The binder, an antibody Fv, covered a strongly charged face of a helix-turn-helix domain protein from Cyanophyceae. Arginines and lysines from the target's helices dominated one part of this face. Beside them lay a proline-glycine loop and short strands with hydrophobic side chains, ending in an acidic tail.

Target sequence: MTFGVIFVKDLYKSVVNKYMGLVRLRIREYAKERGWTIKEVSERSGVVYSTLRTYARSPGLATVDVTALQKLARTFDVMMEDLIEVVEE

Starting design: VH: QVQLVESGGGVVQPGRSLRLSCAASGFTFSDYDMHWVRQAPGKGLEWVAVMGFDDDDKDYVDSVKGRFTISRDNSKNTLYLQMNRLRAEDTAVYYCARVYLGAGLGSRSSSYYSIDVWGQGTTVTVSS VL: DIQMTQSPSSLSASVGDRVTITCRASQGIYKFLGWYQQKPGKAPKRLIYAASKLDSGVPSRFSGSGSGTEFTLTISSVQPEDFVTYYCLQSYSDPYTFGGGTKVEIK

In silico complex, binder last:
């Protein structure tokens, strides 16, 4: 049973976080790779700066705005699962 | 070996400035968030500031906002703390500390964002 | 800001005693809690990270437990070198905040 994989692919719902535990977002990794600042990522993605700072610095988010995830994945040109690291609760 | 060495402490009068430096060696400096933590004489530890990978990626404890500026130079493996308008309550040993931020290409981290290495500290005394 | 309440502020123990130190967070911090040891005149040293994971080279008499808001550091059999000060640190959100410290003294 690929239980976790099924729930990861349903990323437009907060239910994903419930089954995956805490998540860390690789925002700083992908920004660094592209030579972008956090402010520049905010401008390119349309994610509100204060949200992006919180997401970028959090070691583990209990909930994540799925729309923000999609914007970031598109901005970095990566899959949503490449952006997400599951952290043990 | 991984090492953090602080310098720039001293005795100064209130209202004056000091610049602290922290020289890092033995690791890929740019992969780490760098922190300043201080300890007043006979008191506990107080977190002061963090510097991530760029100028937008920094934060401060409220008591130093507008007076202290954290910065880093990755080409010199050095963290800085510019301390302006110093007050008596800024008297402390200042420690440099690191946290793995997972900024390597394609790497994964399970460090739980914990301070793992500290320098030995540099002493700042603010008195008349 | 997340407040860390560490207790006791000091305690006395004899060599071989079991010592328990607690930290309580003002809000849930999951397992983003570290324990640090500080000897007089020295920098802190990490003992425990992620609430319960023992750092490399730390003696197995040290252990950590808890999650959410309640955390403990336990020394199963205190040794002479353990009579020093201990701090917890939350690293869940900025600003990072320390507990007030616990000085472990010889009885």
């Amino acid at each position: 049973m690929t239980f976790g994989v099924i729930f990861v692919k349903d990323l437009y719902k907060s239910v994903v976080n419930k089954y995956m535990g805490l998540v860390r977002l690789r925002i700083r990794e992908y920004a660094k790779e592209r030579g972008w600042t956090i402010k520049e990522v905010s401008e390119r993605s349309g994610v509100v700066y204060s949200t992006l700072r919180t997401y970028a610095r959090s070691p583990g988010l209990a909930t994540v705005d799925v729309t923000a995830l999609q914007k970031l994945a598109r901005t970095f040109d990566v899959m949503m699962e490449d952006l997400i690291e599951v952290v043990e609760e | 070996q991984v090492q953090l060495v602080e310098s720039g402490g001293g005795v100064v009068q209130p209202g004056r400035s000091l610049r602290l430096s922290c020289a890092a060696s033995g690791f890929t400096f740019s992969d780490y968030d760098m922190h300043w933590v201080r300890q007043a004489p006979g008191k506990g530890l107080e977190w002061v500031a963090v510097m991530g990978f760029d100028d937008d990626d920094k934060d401060y404890v409220d008591s130093v906002k507008g007076r202290f500026t954290i910065s880093r130079d990755n080409s010199k493996n050095t963290l800085y703390l510019q301390m302006n308008r110093l007050r008596a309550e800024d008297t402390a040993v200042y420690y440099c500390a690191r946290v793995y931020l997972g900024a390597g290409l394609g790497s994964r981290s399970s460090s739980y964002y914990s301070i793992d290495v500290w320098g030995q500290g540099t002493t700042v005394t603010v008195s008349s | 800001d997340i407040q860390m309440t560490q207790s006791p502020s000091s305690l006395s123990a004899s060599v071989g005693d079991r010592v328990t130190i607690t930290c309580r967070a003002s809000q849930g911090i999951y397992k983003f809690l570290g324990w640090y040891q500080q000897k007089p005149g020295k920098a802190p040293k990490r003992l425990i990270y992620a609430a319960s994971k023992l750092d490399s080279g730390v003696p197995s008499r040290f252990s950590g437990s808890g999650s959410g808001t309640e955390f403990t550091l336990t020394i199963s059999s205190v040794q002479p070198e353990d009579f020093v000060t201990y701090y917890c640190l939350q690293s869940y959100s900025d600003p990072y905040t320390f507990g007030g410290g616990t000085k472990v003294e010889i009885k």

Binder residues are marked HC (heavy chain) or LC (light chain), and unmarked residues belong to the target. Numbering is sequential along each chain. All structures and outcomes here were computed, and none was measured in an experiment.

## Variant 1

With HC Asp33→Gly and HC Tyr112→Gly, predicted binding improved greatly over the starting design. HC Asp33 had formed salt bridges with Arg28 and Arg57, while HC Tyr112 had packed against Val87 and Glu88 and hydrogen-bonded to the latter's backbone. The glycines kept only a faint touch from HC Gly112 to Pro59. Elsewhere, HC Asp59 gained a salt bridge to Arg57, HC Asp57 settled against Ile38, and HC Arg108 no longer sat near the like-charged Arg26. Removing side chains may have let the loops seat better, though neither edit could be credited alone. Both were carried forward in what became the current lead.

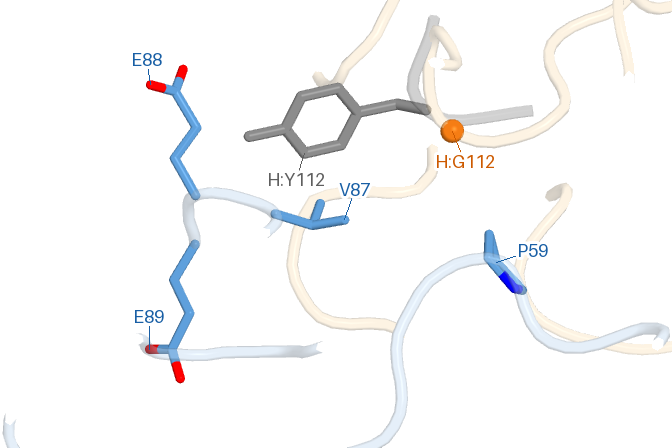
HC Tyr112→Gly near Pro59, Val87, Glu88 and Glu89, with the old side chain in gray, the new residue in orange and target residues in blue. Here and below, any dashes link polar atoms that lie close in one sampled model; the discussion ignores those that don't recur across predictions.

## Variant 2

LC Lys31→Ser and LC Tyr92→Asp weakened predicted binding relative to the current lead. Serine kept the lysine's hydrogen bond to the Glu89 backbone but lost its packing there. LC Tyr92 had grazed Pro59 and Gly60, and aspartate reached only Pro59. Trading a positive charge for a negative one may have suited the acidic tail poorly.

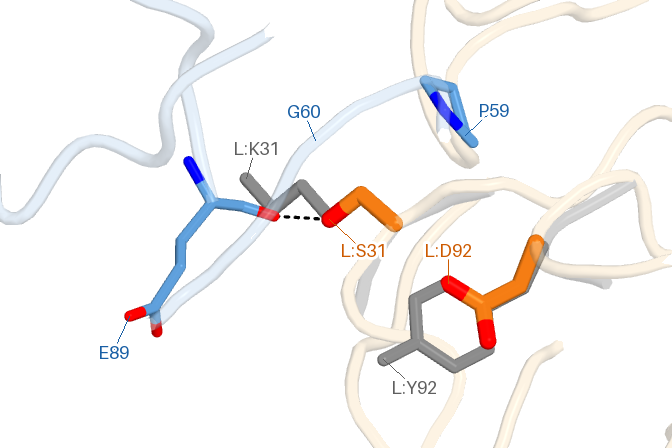
LC Lys31→Ser and LC Tyr92→Asp with Pro59, Gly60 and Glu89.

## Variant 3

The variant carrying HC Leu105→Phe and LC Asp94→Ser was predicted to bind less tightly than the current lead. The phenylalanine lay against Arg26, whereas leucine had rested on Asp82. Serine reduced the LC Asp94 salt bridge with Arg57 to a hydrogen bond, plausibly a poorer match for a charged guanidinium group.

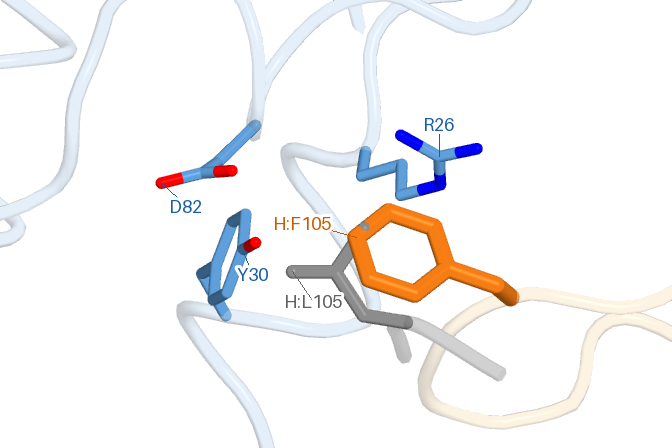
HC Leu105→Phe with Arg26, Tyr30 and Asp82.

## Variant 4

Modelled binding with HC Ser109→Ala and LC Lys53→His worsened sharply. Alanine lacked the hydroxyl that had bonded to Glu85, and histidine, mostly neutral, did not replace the lysine's salt bridge to Glu88. HC Ser110 and HC Tyr113 also lost contacts with Arg24. Polar partners for the acidic end of the target therefore seemed valuable.

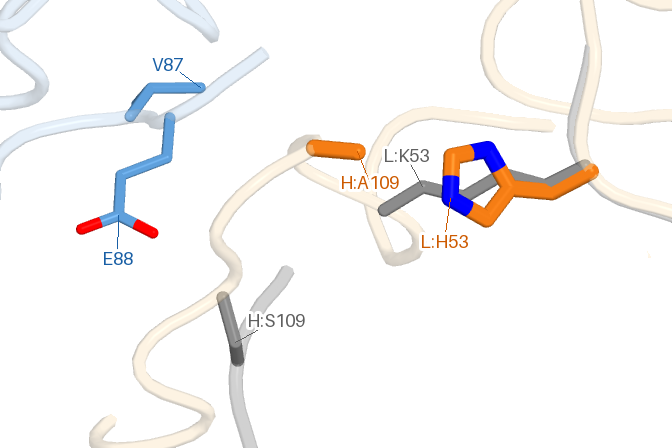
HC Ser109→Ala and LC Lys53→His near Val87 and Glu88, with the old binder laid onto the new pose.

## Variant 5

HC Leu101→Gln together with HC Tyr113→Asn weakened computed binding by a wide margin. Glutamine swapped packing on Arg28 for a hydrogen bond. HC Tyr113 had hydrogen-bonded to Arg24 and lain across Arg24, Arg57, Ser58 and Pro59, whereas asparagine kept Pro59 and bonded to the Arg57 backbone. The new polar bonds apparently could not make up for the lost packing.

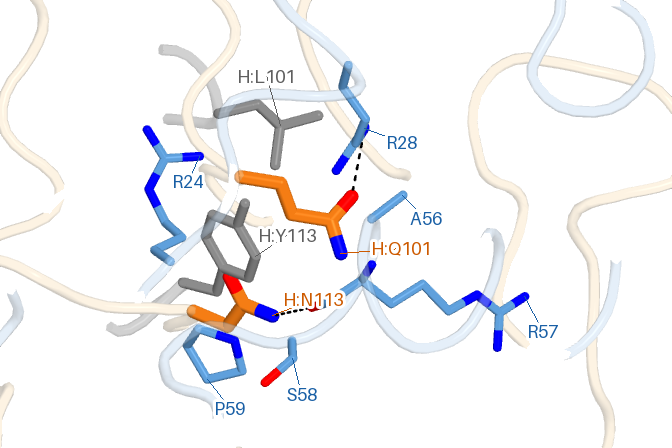
HC Leu101→Gln and HC Tyr113→Asn among Arg24, Arg28, Ala56, Arg57, Ser58 and Pro59.

## Variant 6

With HC Asp56→Glu and HC Gly104→Glu, the binder was expected to hold the target far less tightly than the current lead did. The longer acid at HC 56 still met Lys39 and Tyr49 but lost the hydrogen bond and packing with Thr37, suggesting that length mattered as well as charge. HC Glu104 brushed Glu29, a possibly repulsive pairing, and contacts with Arg24 thinned.

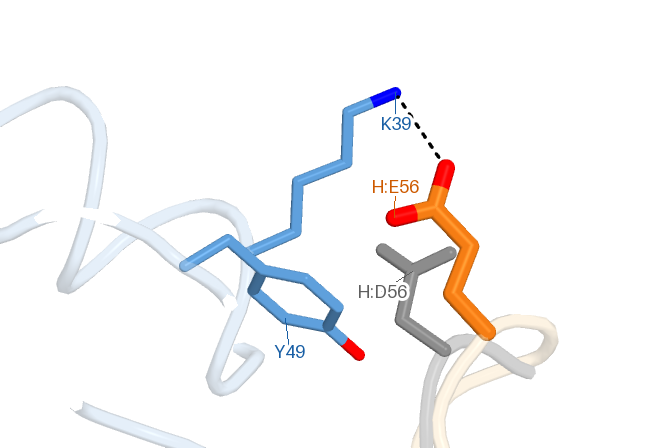
HC Asp56→Glu near Lys39 and Tyr49, with the old binder laid onto the new pose.

## Variant 7

Predicted binding with HC Asp57→Ser and HC Leu101→Asp fell steeply. HC Asp57 had bridged Arg28 and Arg57 and packed on Ile38, but serine hardly reached the target. HC Asp101 kept the packing on Arg28 and added a salt bridge and a backbone hydrogen bond to it. Arg57, however, also lost HC Asp59, so the relocated charge may have left it short of partners.

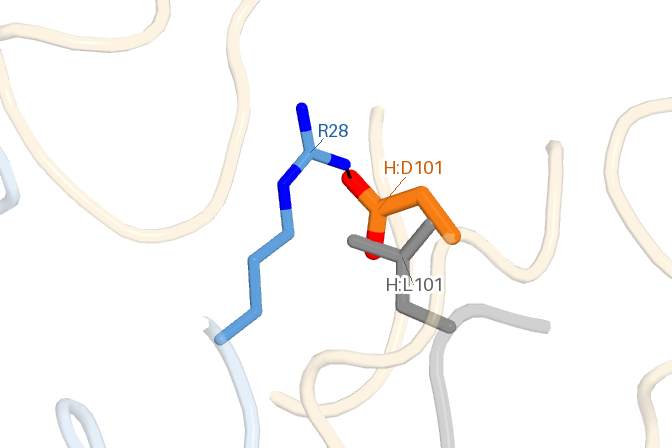
HC Leu101→Asp beside Arg28.

## Variant 8

HC Lys58→Tyr and HC Gly104→Tyr greatly weakened modelled binding. The backbone hydrogen bond from HC 58 to Arg53 survived, and HC Tyr104 found no stable contact where glycine had skimmed Arg26 and Glu29. HC Asp54 lost its bond to the Ile38 backbone as HC Asp56 shifted from Lys39 toward Ile38. The bulky rings may have disturbed their loops.

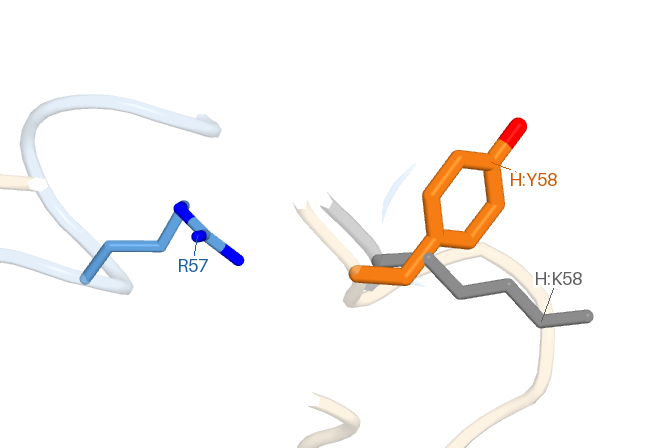
HC Lys58→Tyr near Arg57.

## Variant 9

The LC Phe32→Tyr and LC Tyr92→Met variant was predicted to bind far less tightly, and no reliable pose emerged. In the current lead, LC Phe32 had sat against Leu22, Pro59, Gly60 and Val87, with LC Tyr92 at the rim. A hydroxyl might be hard to accommodate on that nonpolar patch, but without a pose this remained conjecture.

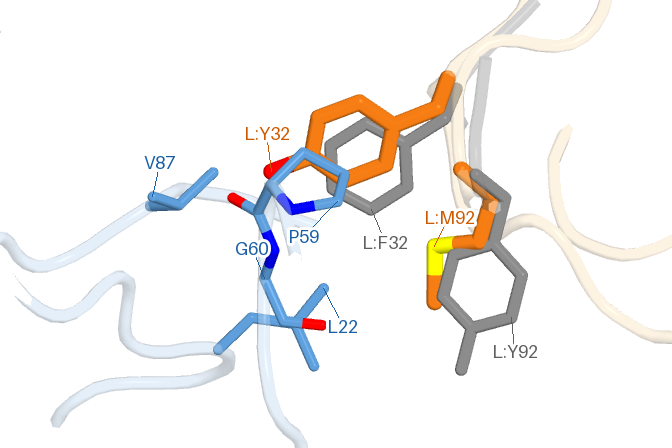
LC Phe32→Tyr and LC Tyr92→Met with Leu22, Pro59, Gly60 and Val87, the variant laid onto the earlier design's pose.

## Variant 10

With HC Asp59→Pro and HC Tyr113→Val, computed binding deteriorated severely, and the binder could not be placed with confidence. Proline removed the acid that had paired with Arg53 and Arg57. Valine, like asparagine before it, was probably too short to span from Arg24 to Pro59 as tyrosine had.

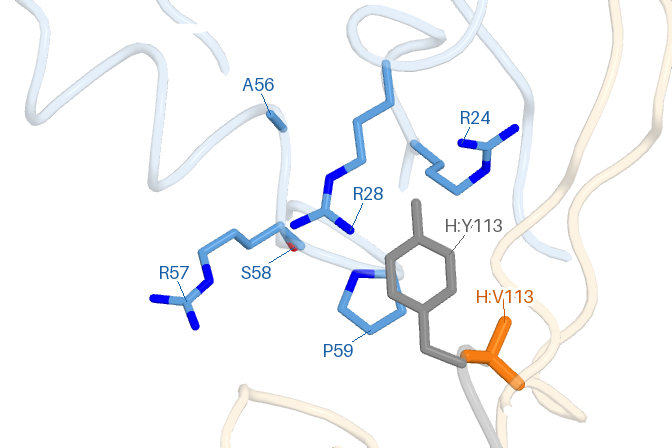
HC Tyr113→Val with Arg24, Arg28, Ala56, Arg57, Ser58 and Pro59.

## Variant 11

HC Phe53→Trp and HC Ala103→Gly cut predicted binding sharply. Tryptophan packed on Arg28 and Lys32 as phenylalanine had, and glycine gave up only glancing contacts with Glu29 and Glu33. HC Tyr113 slipped off Arg57 and Ser58, but the contacts at the edited positions did not explain so large a loss.

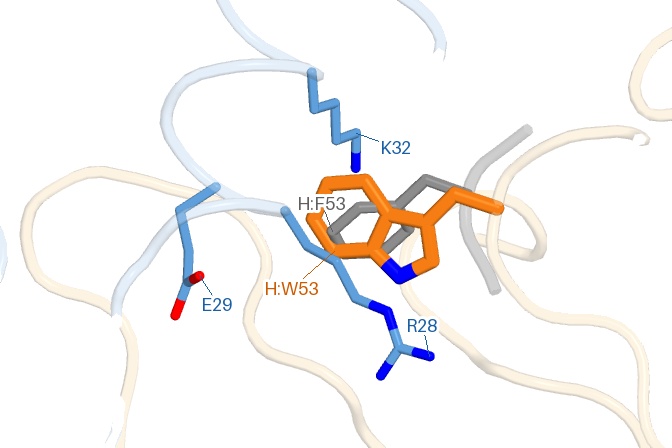
HC Phe53→Trp with Arg28, Glu29 and Lys32.

## Variant 12

Carrying HC Phe53→Glu and HC Lys58→Glu, the binder had a far lower predicted affinity than the current lead and no trustworthy pose. HC Phe53 had rested on Arg28 and Lys32, and HC Lys58 had bonded to Arg53 through its backbone. Although those partners were all basic, acids may have been unable to replace the ring's packing, or may have overloaded an already aspartate-rich loop.

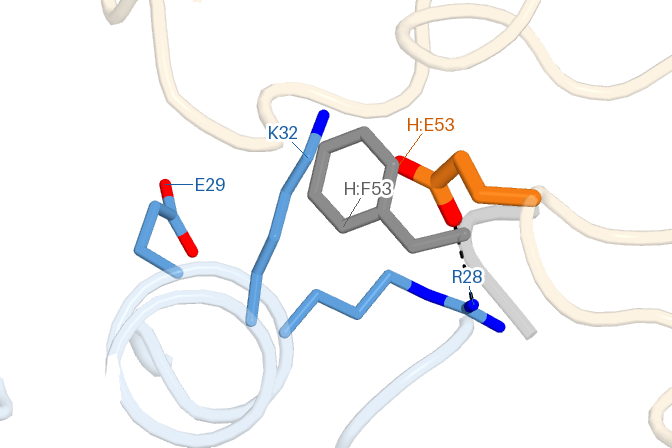
HC Phe53→Glu with Arg28, Glu29 and Lys32.

## Variant 13

Modelled binding with HC Val50→Thr and HC Ala103→Val worsened greatly. Threonine only grazed Arg57, as valine had, and HC Val103 stayed marginally in touch with Glu29. Packing was lost elsewhere, including HC Asp57 on Ile38 and HC Ser110 on Arg24. The edited residues' own contacts gave no clear reason.

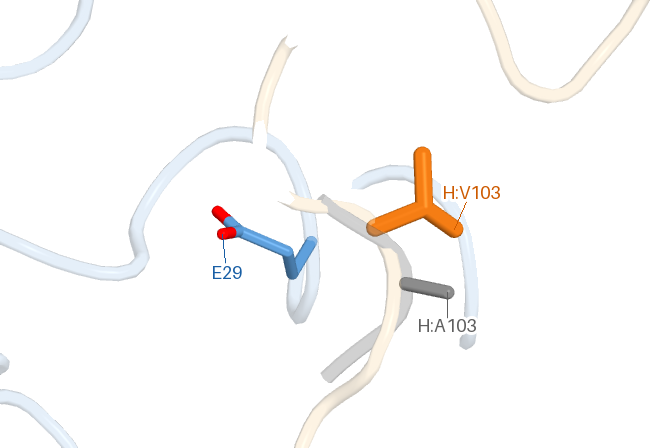
HC Ala103→Val near Glu29.

## Variant 14

HC Asp31→Asn and HC Val50→Ser strengthened predicted binding. Asparagine held Lys32 by a hydrogen bond in place of a salt bridge. Serine turned valine's faint contact with Arg57 into a hydrogen bond, while HC Asp59 lost its salt bridge to that arginine. Since threonine had made no such bond, a small, unbranched hydroxyl side chain may have fitted better, though the asparagine could also have contributed. Both edits joined the two glycines in the current lead.

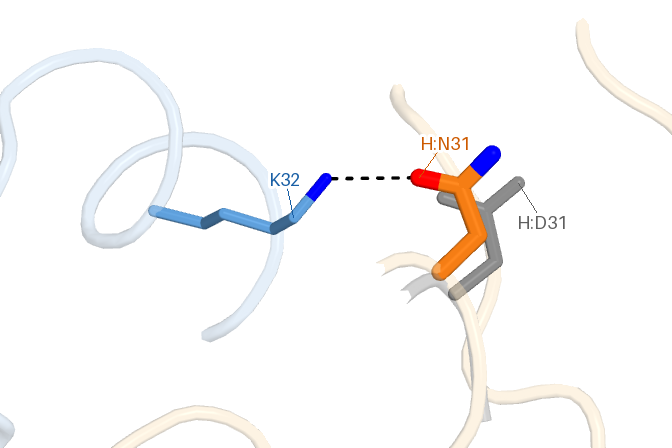
HC Asp31→Asn beside Lys32.

## Variant 15

The variant with HC Phe53→Val and HC Asp56→Ser was expected to bind far less tightly than the updated current lead. Valine lost the ring's packing on Arg28 and Lys32. Serine bonded to the Ile38 and Lys39 backbones and reached Tyr49 but, like glutamate earlier, let go of Thr37. Either loss could have outweighed the new bonds.

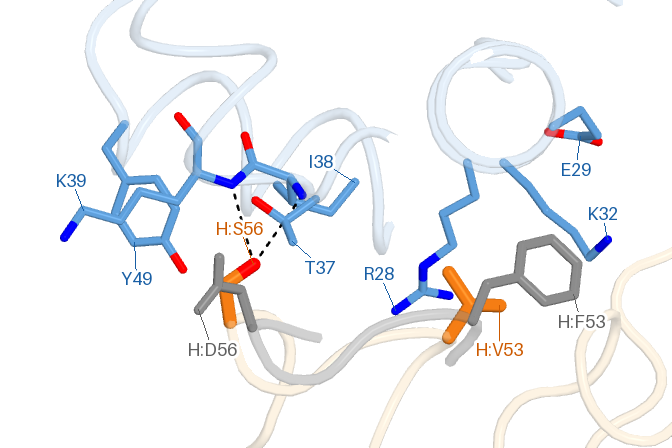
HC Phe53→Val and HC Asp56→Ser with Arg28, Glu29, Lys32, Thr37, Ile38, Lys39 and Tyr49.

## Variant 16

With HC Asp54→Arg and LC Tyr92→Asp, predicted binding dropped heavily, leaving no dependable pose. HC Asp54 had packed on Thr37 and hydrogen-bonded to the Ile38 backbone at the start of a helix, a setting that generally favors a short acid over a long cation. LC Asp92 had been compatible with a pose in variant 2, which cast suspicion on the arginine without isolating it.

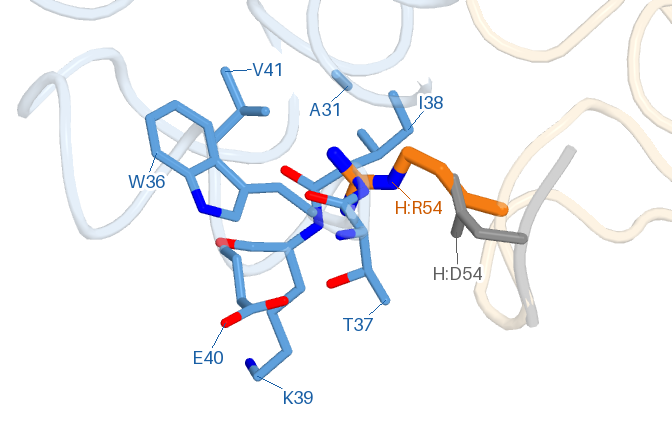
HC Asp54→Arg near Ala31 and the stretch from Trp36 to Val41, with the variant laid onto the earlier design's pose.

## Variant 17

HC Phe53→Gly and HC Ser110→Asn left computed binding much weaker. Glycine offered nothing to Arg28 or Lys32, and asparagine lost the serine's hydrogen bond and packing with Arg24. Neighboring HC Ser109 also released Glu85. New contacts from HC Ser30 to Lys32 and HC Asp59 to Arg53 apparently did not compensate.

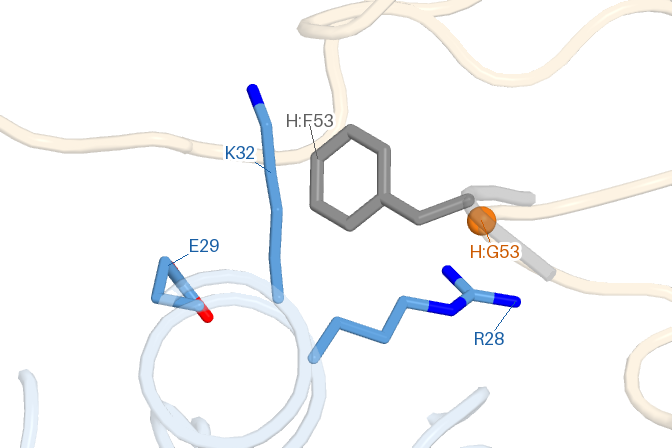
HC Phe53→Gly with Arg28, Glu29 and Lys32.

## The resulting design

Variant 14 was the best overall, carrying HC Asp31→Asn, HC Asp33→Gly, HC Val50→Ser and HC Tyr112→Gly. It was predicted to bind far better than the starting design, with a confidently modelled interface.

Final sequence: VH: QVQLVESGGGVVQPGRSLRLSCAASGFTFSNYGMHWVRQAPGKGLEWVASMGFDDDDKDYVDSVKGRFTISRDNSKNTLYLQMNRLRAEDTAVYYCARVYLGAGLGSRSSSGYSIDVWGQGTTVTVSS VL: DIQMTQSPSSLSASVGDRVTITCRASQGIYKFLGWYQQKPGKAPKRLIYAASKLDSGVPSRFSGSGSGTEFTLTISSVQPEDFVTYYCLQSYSDPYTFGGGTKVEIK

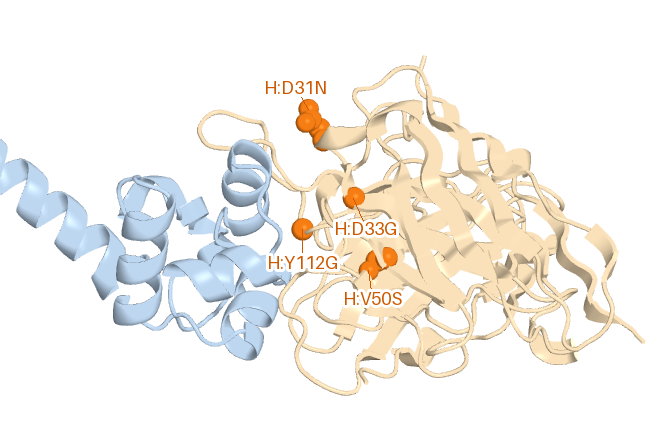
The whole final complex, with the target in pale blue, the binder in pale orange and side chains that differ from the start as orange spheres.

## What the predictions favored

Because edits always came in pairs, preferences at single positions remained inferences. Around Arg28 and Arg57, the predictions favored aspartates at HC 57 and LC 94, serine at HC 50, and nonpolar packing from HC Phe53 and HC Leu101. Short acids at HC 54 and HC 56 suited the stretch from Thr37 to Lys39. More salt bridges were not automatically better, since the best design had neutral asparagine facing Lys32 at HC 31 and glycine at HC 33.

Across the strands and the Pro59 loop, the predictions favored HC Tyr113 spanning Arg24 to Pro59, LC Phe32 on the Leu22 patch, and room left by HC Gly112. Serines at HC 109 and HC 110 served Glu85 and Arg24, and lysines at LC 31 and LC 53 suited the acidic tail.

The changes to avoid, on these predictions, were shrinking HC Tyr113, replacing HC Phe53 even with tryptophan, altering the length or charge of the aspartates at HC 54, 56 and 57, and adding bulk at HC Gly104. Lightly contacting residues such as HC Ala103 and LC Tyr92 were not obviously free to change either, as every variant that altered them was predicted to bind less well.